Side-chain swaps in a minibinder against a bacterial HPt domain-containing protein

Target, HPt domain-containing protein: MTETILNQSMIKDIQDVMGDEAIEVISELIHSFLRDAPKQIVKMKDGVVENDREVVLLAAHTLKGSSANIGAEFLSSTSFELEMTAESDDIPLILSKINNIENAFNTTKAELQRVASNF

Starting binder: MSEWEKVREEIKEIIKKGEKPNEAKSKVLKLVKLYRTSKDEKEKEEILKALEEIAELLKERAERDPMGKDHGPYVVTFKDVAELLDAQLKALKK

In silico complex, binder last:
Amino acid sequence: MTETILNQSMIKDIQDVMGDEAIEVISELIHSFLRDAPKQIVKMKDGVVENDREVVLLAAHTLKGSSANIGAEFLSSTSFELEMTAESDDIPLILSKINNIENAFNTTKAELQRVASNF
Amino acid sequence: MSEWEKVREEIKEIIKKGEKPNEAKSKVLKLVKLYRTSKDEKEKEEILKALEEIAELLKERAERDPMGKDHGPYVVTFKDVAELLDAQLKALKK
Repeated sequence: MTETILNQSMIKDIQDVMGDEAIEVISELIHSFLRDAPKQIVKMKDGVVENDREVVLLAAHTLKGSSANIGAEFLSSTSFELEMTAESDDIPLILSKINNIENAFNTTKAELQRVASNF
Repeated sequence: MSEWEKVREEIKEIIKKGEKPNEAKSKVLKLVKLYRTSKDEKEKEEILKALEEIAELLKERAERDPMGKDHGPYVVTFKDVAELLDAQLKALKK
């Protein structure tokens, strides 16, 4: 694993810009991410069930972007792998990549909760 | 043209092209910093209005083209930039 679980440079950028208000901004972004990311994983699974690869692709794309935004580089890279192949992979491989995304999310969630506990 | 006006126009051009949302994110943060460091209340009011305009343009771009044109690991979306700016605007107005 060469990507970081959580690159905190974005948190630092917000701290540099927002000063006293940084904790509020960072907390809101973390909370929104932890609320919304599981919904994308559910959409990926639903896309497989409905045989709708565009739904799988869009959900992976969305999770990749939101992960990148919060600095979750490993989850972003794992989501990108599915995004790139959703239209071409067979179903077992898509399901395997969704499982990898779930595992990466659980690790990312633990790190974000640890960061938030220091507020 | 002042520094903040230049940054505003750069952000608007990036949104119009629908490319490089990471660049938009960086320039939005720069514009917020220019707001916070300005000593001119009229200038601060103008920058705040620009930030609000940019927030709406980001949302419109995200709705029109949710995939965008940039692909790669670590590329944010225009929706993500909009959400970041909305969070910052809430904080700035308090």

All structures and effects on binding were computed predictions, not measurements.

1. According to the prediction, Pro73Asp made the binder far worse at holding the target than the starting design, the initial baseline. This loop proline had packed against target Phe80, and with aspartate no reliable binding position emerged. A charged group probably suited that aromatic surface poorly, and the loop may also have needed proline's rigidity.

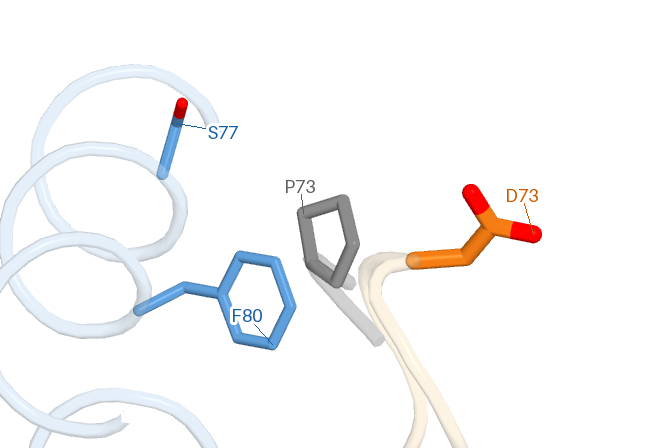
Binder swap Pro73Asp, with the old side chain in gray, the new one in orange, and target Ser77 and Phe80 in blue. The close-ups each come from a single predicted structure, whose polar contacts are dashed; some don't hold up in repeat predictions, and the text doesn't count them.

2. Compared with the baseline, Lys90Arg in helix 4 produced much looser predicted binding. Arginine preserved the salt bridge to target Glu28, but binder Asp80 lost its hydrogen bond to the target Ser66 backbone, and binder Leu92 left target Met18. Accommodating the larger charged group may have disturbed the helix's fit.

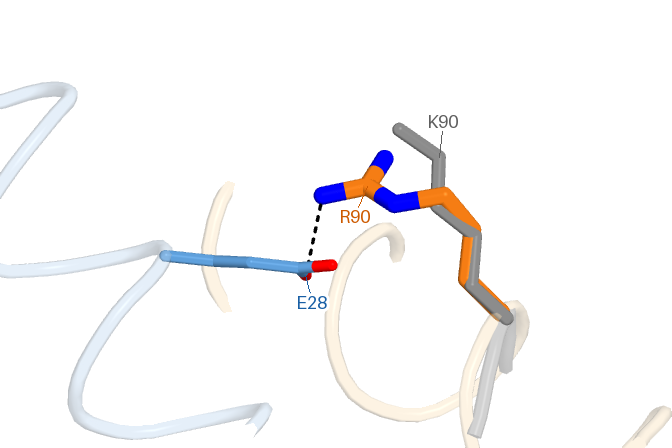
Lys90Arg beside target Glu28.

3. The design carrying Lys25Phe in helix 2 fell far short of the baseline in modelled binding. Lysine had hydrogen-bonded to the backbone and side chain of target Asn69. A phenyl ring cannot donate such bonds, which may explain why the binder could no longer be placed with confidence.

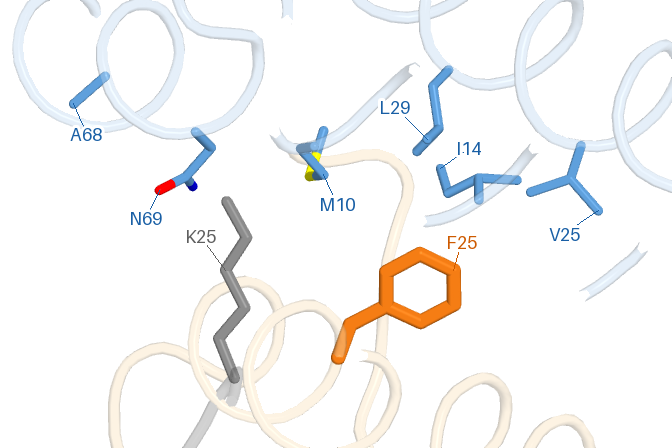
Lys25Phe with target residues including Met10, Ile14 and Asn69.

4. Val32Leu in helix 2 appeared strongly detrimental to predicted binding. Valine had rested on target Val17, whereas leucine met Met18, and binder Arg36 lost its hydrogen bonds to the backbone of those residues. The longer side chain, although still hydrophobic, seemed to change how the helix sat.

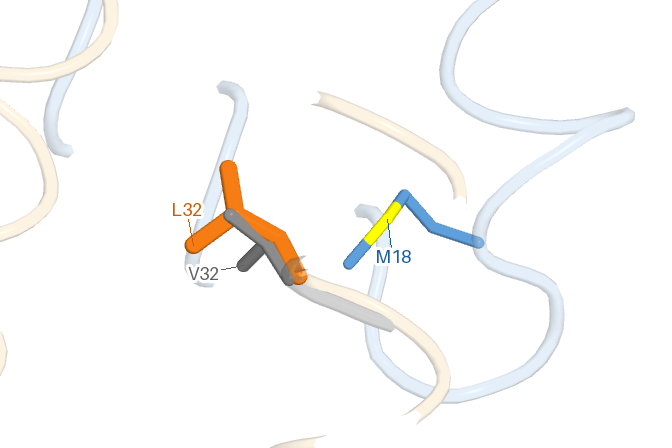
Val32Leu near target Met18, with the old binder laid onto the new pose.

5. The prediction indicated that Tyr74Phe left the binder much less able to hold the target. The ring at this loop position still packed against target Glu3 and Glu73, but removing the hydroxyl eliminated the hydrogen bond to Glu3. Packing alone was apparently insufficient beside these acidic residues.

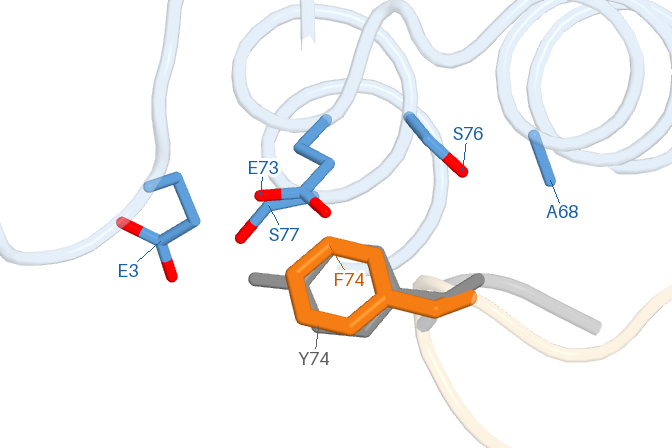
Tyr74Phe near target Glu3, Glu73 and Ser76.

6. Tyr74His produced much tighter computed binding than the baseline and was carried forward. Histidine retained the packing against target Glu3 and Glu73 and the hydrogen bond to Glu3, while also bonding to target Ser76. Elsewhere, binder Lys33 gained a salt bridge to target Asp16. The smaller ring, whose nitrogens can donate or accept hydrogen bonds, probably fitted this polar site better.

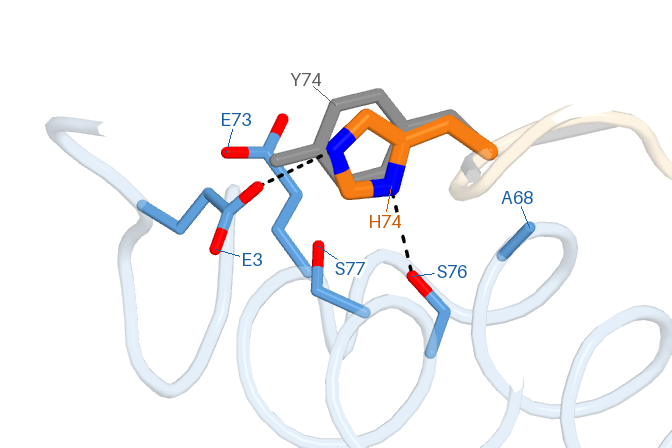
Tyr74His near target Glu3, Glu73 and Ser76.

7. The design with Pro66Gly greatly underperformed the new baseline in predicted binding. The loop proline had only grazed target His61, and glycine made no lasting contact. The binder shifted, and its Leu29 and Val32 left target Val17. Proline's value may have lain in restraining the loop, which glycine would make more flexible.

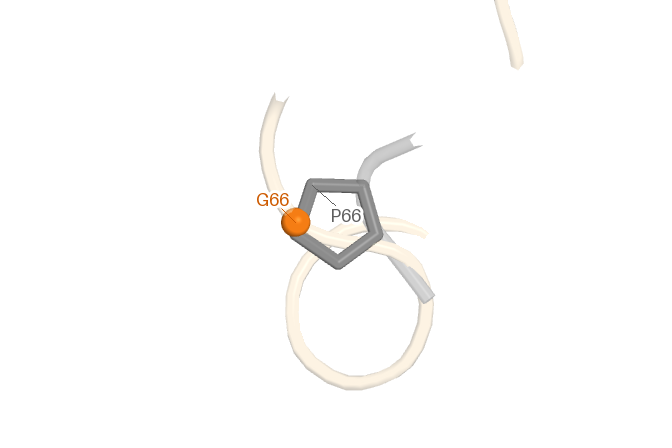
Pro66Gly, with the old binder laid onto the new pose.

8. Arg36Leu in helix 2 appeared inconsequential for predicted binding and was not kept. Arginine had hydrogen-bonded to the target backbone at Val17 and Met18, packed against Met18 and formed a salt bridge with Glu21. Leucine instead lay against target Val17, Glu21 and Ala22, while binder Leu29 moved from target Val17 to Met10. New packing may have offset the lost polar interactions.

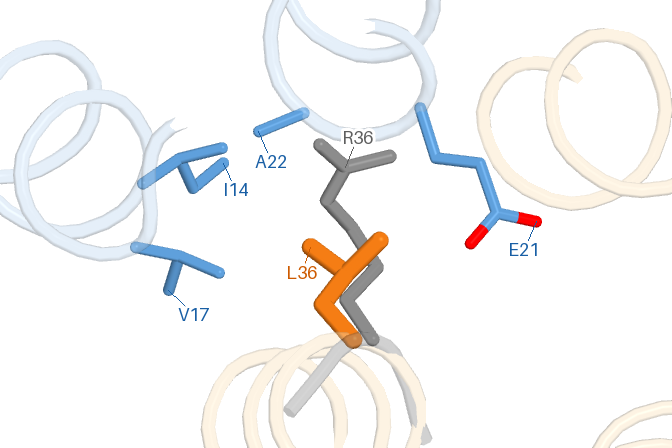
Arg36Leu near target Val17, Glu21 and Ala22, with the old binder superposed on the new pose.

9. Lys33Ile in helix 2 was predicted to make the binder far worse at holding the target. Lysine had paired with target Asp16 and lain against Val17; isoleucine contacted target Met18 instead. The binder moved, and its Leu29 and Val32 also lost target Val17, suggesting that lysine had helped to align the helix.

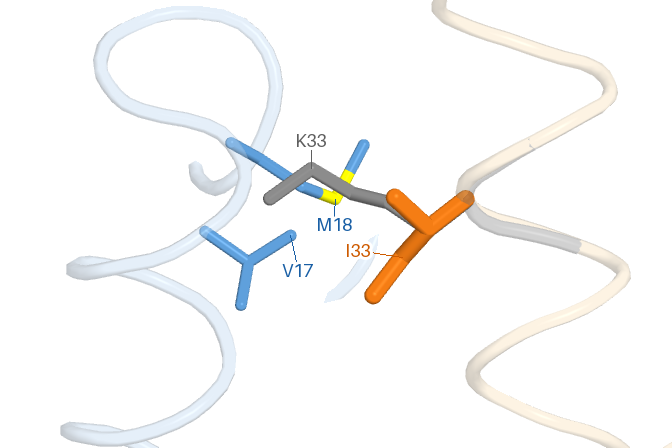
Lys33Ile near target Val17 and Met18, with the old binder laid onto the new pose.

10. Relative to the baseline, Lys25Gly gave much looser predicted binding. The side chain that had hydrogen-bonded to target Asn69 was gone, and no dependable complex was modelled. Since tiny glycine and bulky phenylalanine both had this effect, loss of the lysine amine was the likelier cause than size.

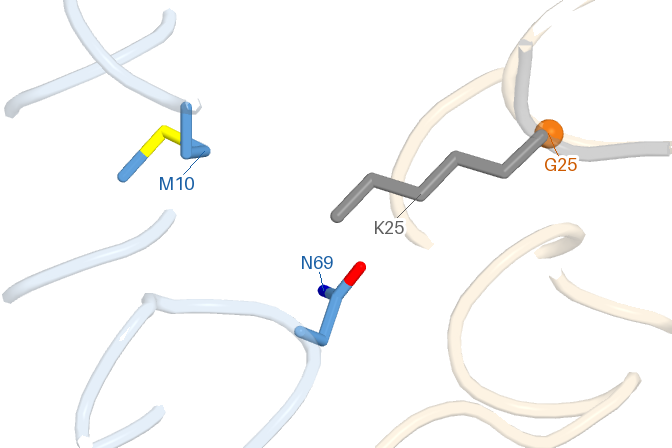
Lys25Gly near target Met10 and Asn69, with the variant laid onto the earlier design's pose.

11. The design bearing Ala87Gly in helix 4 trailed the baseline by a wide margin in computed binding. Alanine had lightly touched target Val25, Glu28 and Leu29, whereas glycine brushed only Val25. Binder Leu84 also lost its packing against target Ile14. The methyl group may have both filled a small space and stabilized the helix.

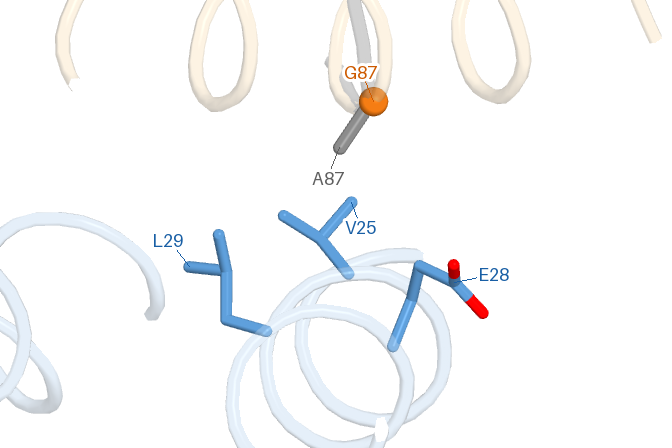
Ala87Gly beside target Val25, Glu28 and Leu29.

12. Met67Trp appeared highly detrimental to modelled binding. Like methionine, tryptophan packed against target Leu57, Leu58 and His61, but the hydrogen bond from this loop residue's backbone to His61 disappeared. The large, rigid ring probably kept the loop from settling as it had with flexible methionine.

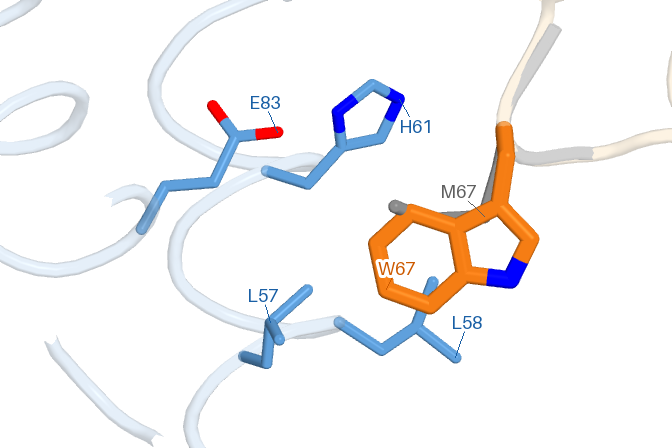
Met67Trp with target Leu57, Leu58, His61 and Glu83.

13. According to the prediction, Arg36Lys greatly weakened the binder's hold. Lysine kept the salt bridge to target Glu21 and the hydrogen bond to the Met18 backbone, but not that to the Val17 backbone. Binder Leu29 and Lys33 also lost their contacts with target Val17 and Asp16, respectively. Because leucine had been tolerated without any such bonds, the cause may have been disturbed neighbors without enough compensating packing.

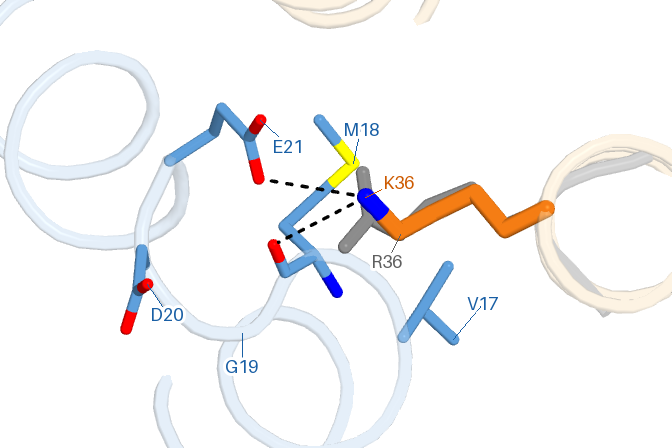
Arg36Lys near target Val17, Met18 and Glu21.

14. Ala87Asp produced far looser computed binding than the baseline. Alanine's glancing contacts with target Val25 and Leu29 gave way to equally faint ones with Ser32 and Arg35, while target Glu28 remained close. The backbone of binder Gly72 also lost its hydrogen bond to target Lys64. Added bulk and repulsion from Glu28 were plausible causes.

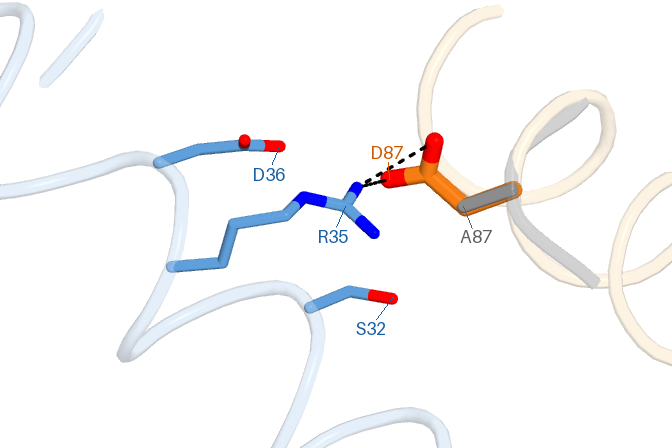
Ala87Asp near target Ser32, Arg35 and Asp36, with the old binder superposed on the new pose.

15. The design carrying Arg36Phe underperformed the baseline in predicted binding. Arginine's hydrogen bonds and salt bridge were replaced by packing against target Val17, Glu21, Ala22 and Val25. Other helix 2 contacts rearranged much as they had with leucine, so the contacts did not explain why phenylalanine fared worse.

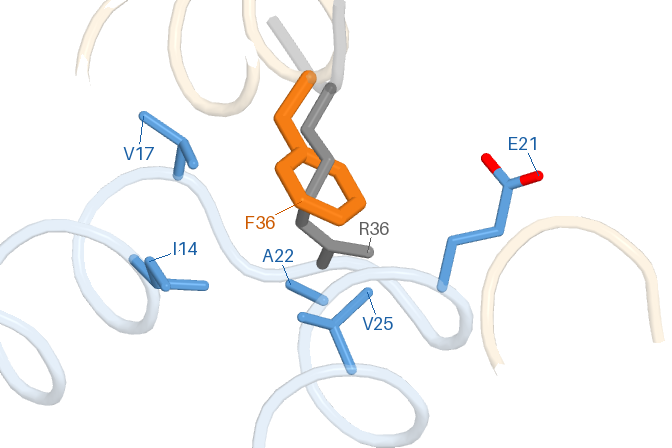
Arg36Phe near target Val17, Glu21, Ala22 and Val25, with the old binder laid onto the new pose.

16. Gln88Met in helix 4 appeared beneficial to predicted binding and joined Tyr74His in the baseline. Glutamine had packed against target Met18; methionine kept that contact and also reached target Val25. A flexible, nonpolar side chain probably matched this hydrophobic patch better than an amide, which is costly to remove from water.

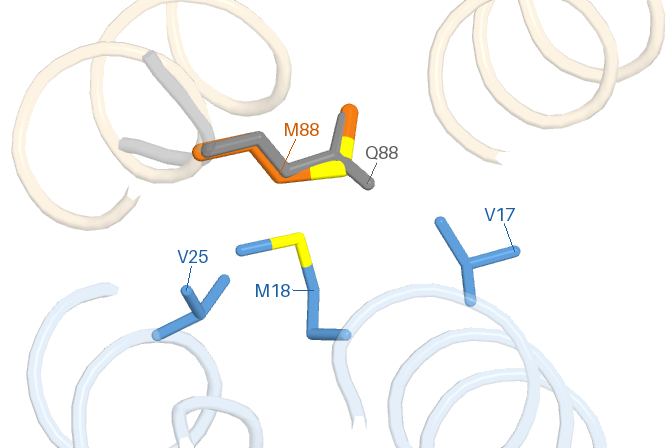
Gln88Met beside target Val17, Met18 and Val25.

17. In the prediction, Lys94Arg left the binder about as good at holding the target as the updated baseline, and it was not adopted. This C-terminal residue kept its salt bridge to target Glu24 but no longer packed against it, and binder His74 lost its packing against target Glu3. Either positive side chain seemed adequate here.

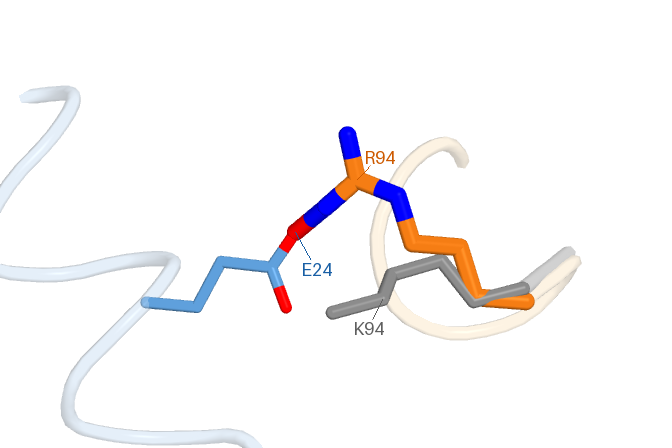
Lys94Arg beside target Glu24.

18. Ala91Gln in helix 4 gave predicted binding roughly equivalent to the baseline and was not retained. Alanine had contacted target Glu21, and glutamine additionally reached Met18, Glu24 and Val25. Binder Lys94, however, lost its salt bridge and packing with target Glu24, so the gains and losses may have cancelled.

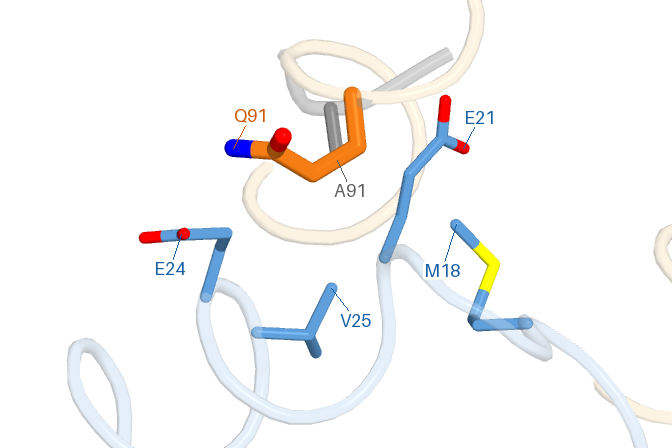
Ala91Gln with target Met18, Glu21, Glu24 and Val25.

The best design overall combined Tyr74His and Gln88Met. Its interface was modelled with confidence, and its predicted binding was far better than that of the starting design.

Final binder: MSEWEKVREEIKEIIKKGEKPNEAKSKVLKLVKLYRTSKDEKEKEEILKALEEIAELLKERAERDPMGKDHGPHVVTFKDVAELLDAMLKALKK

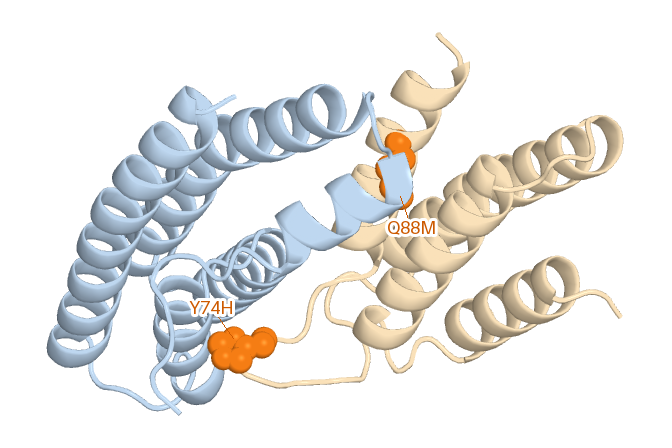
The final complex, with the target in pale blue, the binder in pale orange, and the Tyr74His and Gln88Met side chains as orange spheres.

In the binder's loop, the predictions favored a compact, hydrogen-bonding ring at position 74, facing target Glu3 and Glu73. Histidine served best, and its bond to Glu3 persisted in the final model, although that to Ser76 was not evident there. They also favored proline at binder positions 66 and 73, the latter against target Phe80, and flexible Met67 against target Leu57, Leu58 and His61.

On binder helix 2, the preferred side chains were Lys25 as a hydrogen-bond donor to target Asn69, compact Val32 against target Val17, and positive Lys33 opposite target Asp16. Position 36 accepted arginine or leucine, but not lysine or phenylalanine. On helix 4, the predictions favored small Ala87, nonpolar Met88 against target Met18 and Val25, and Lys90 opposite target Glu28, while positions 91 and 94 tolerated the swaps tried.

The predictions disfavored glycine at binder positions 25, 66 and 87, aspartate at 73 and 87, loss of polar groups at 25, 33 and 74, and extra bulk at 32, 67 and 90, even where charge or hydrophobic character was preserved.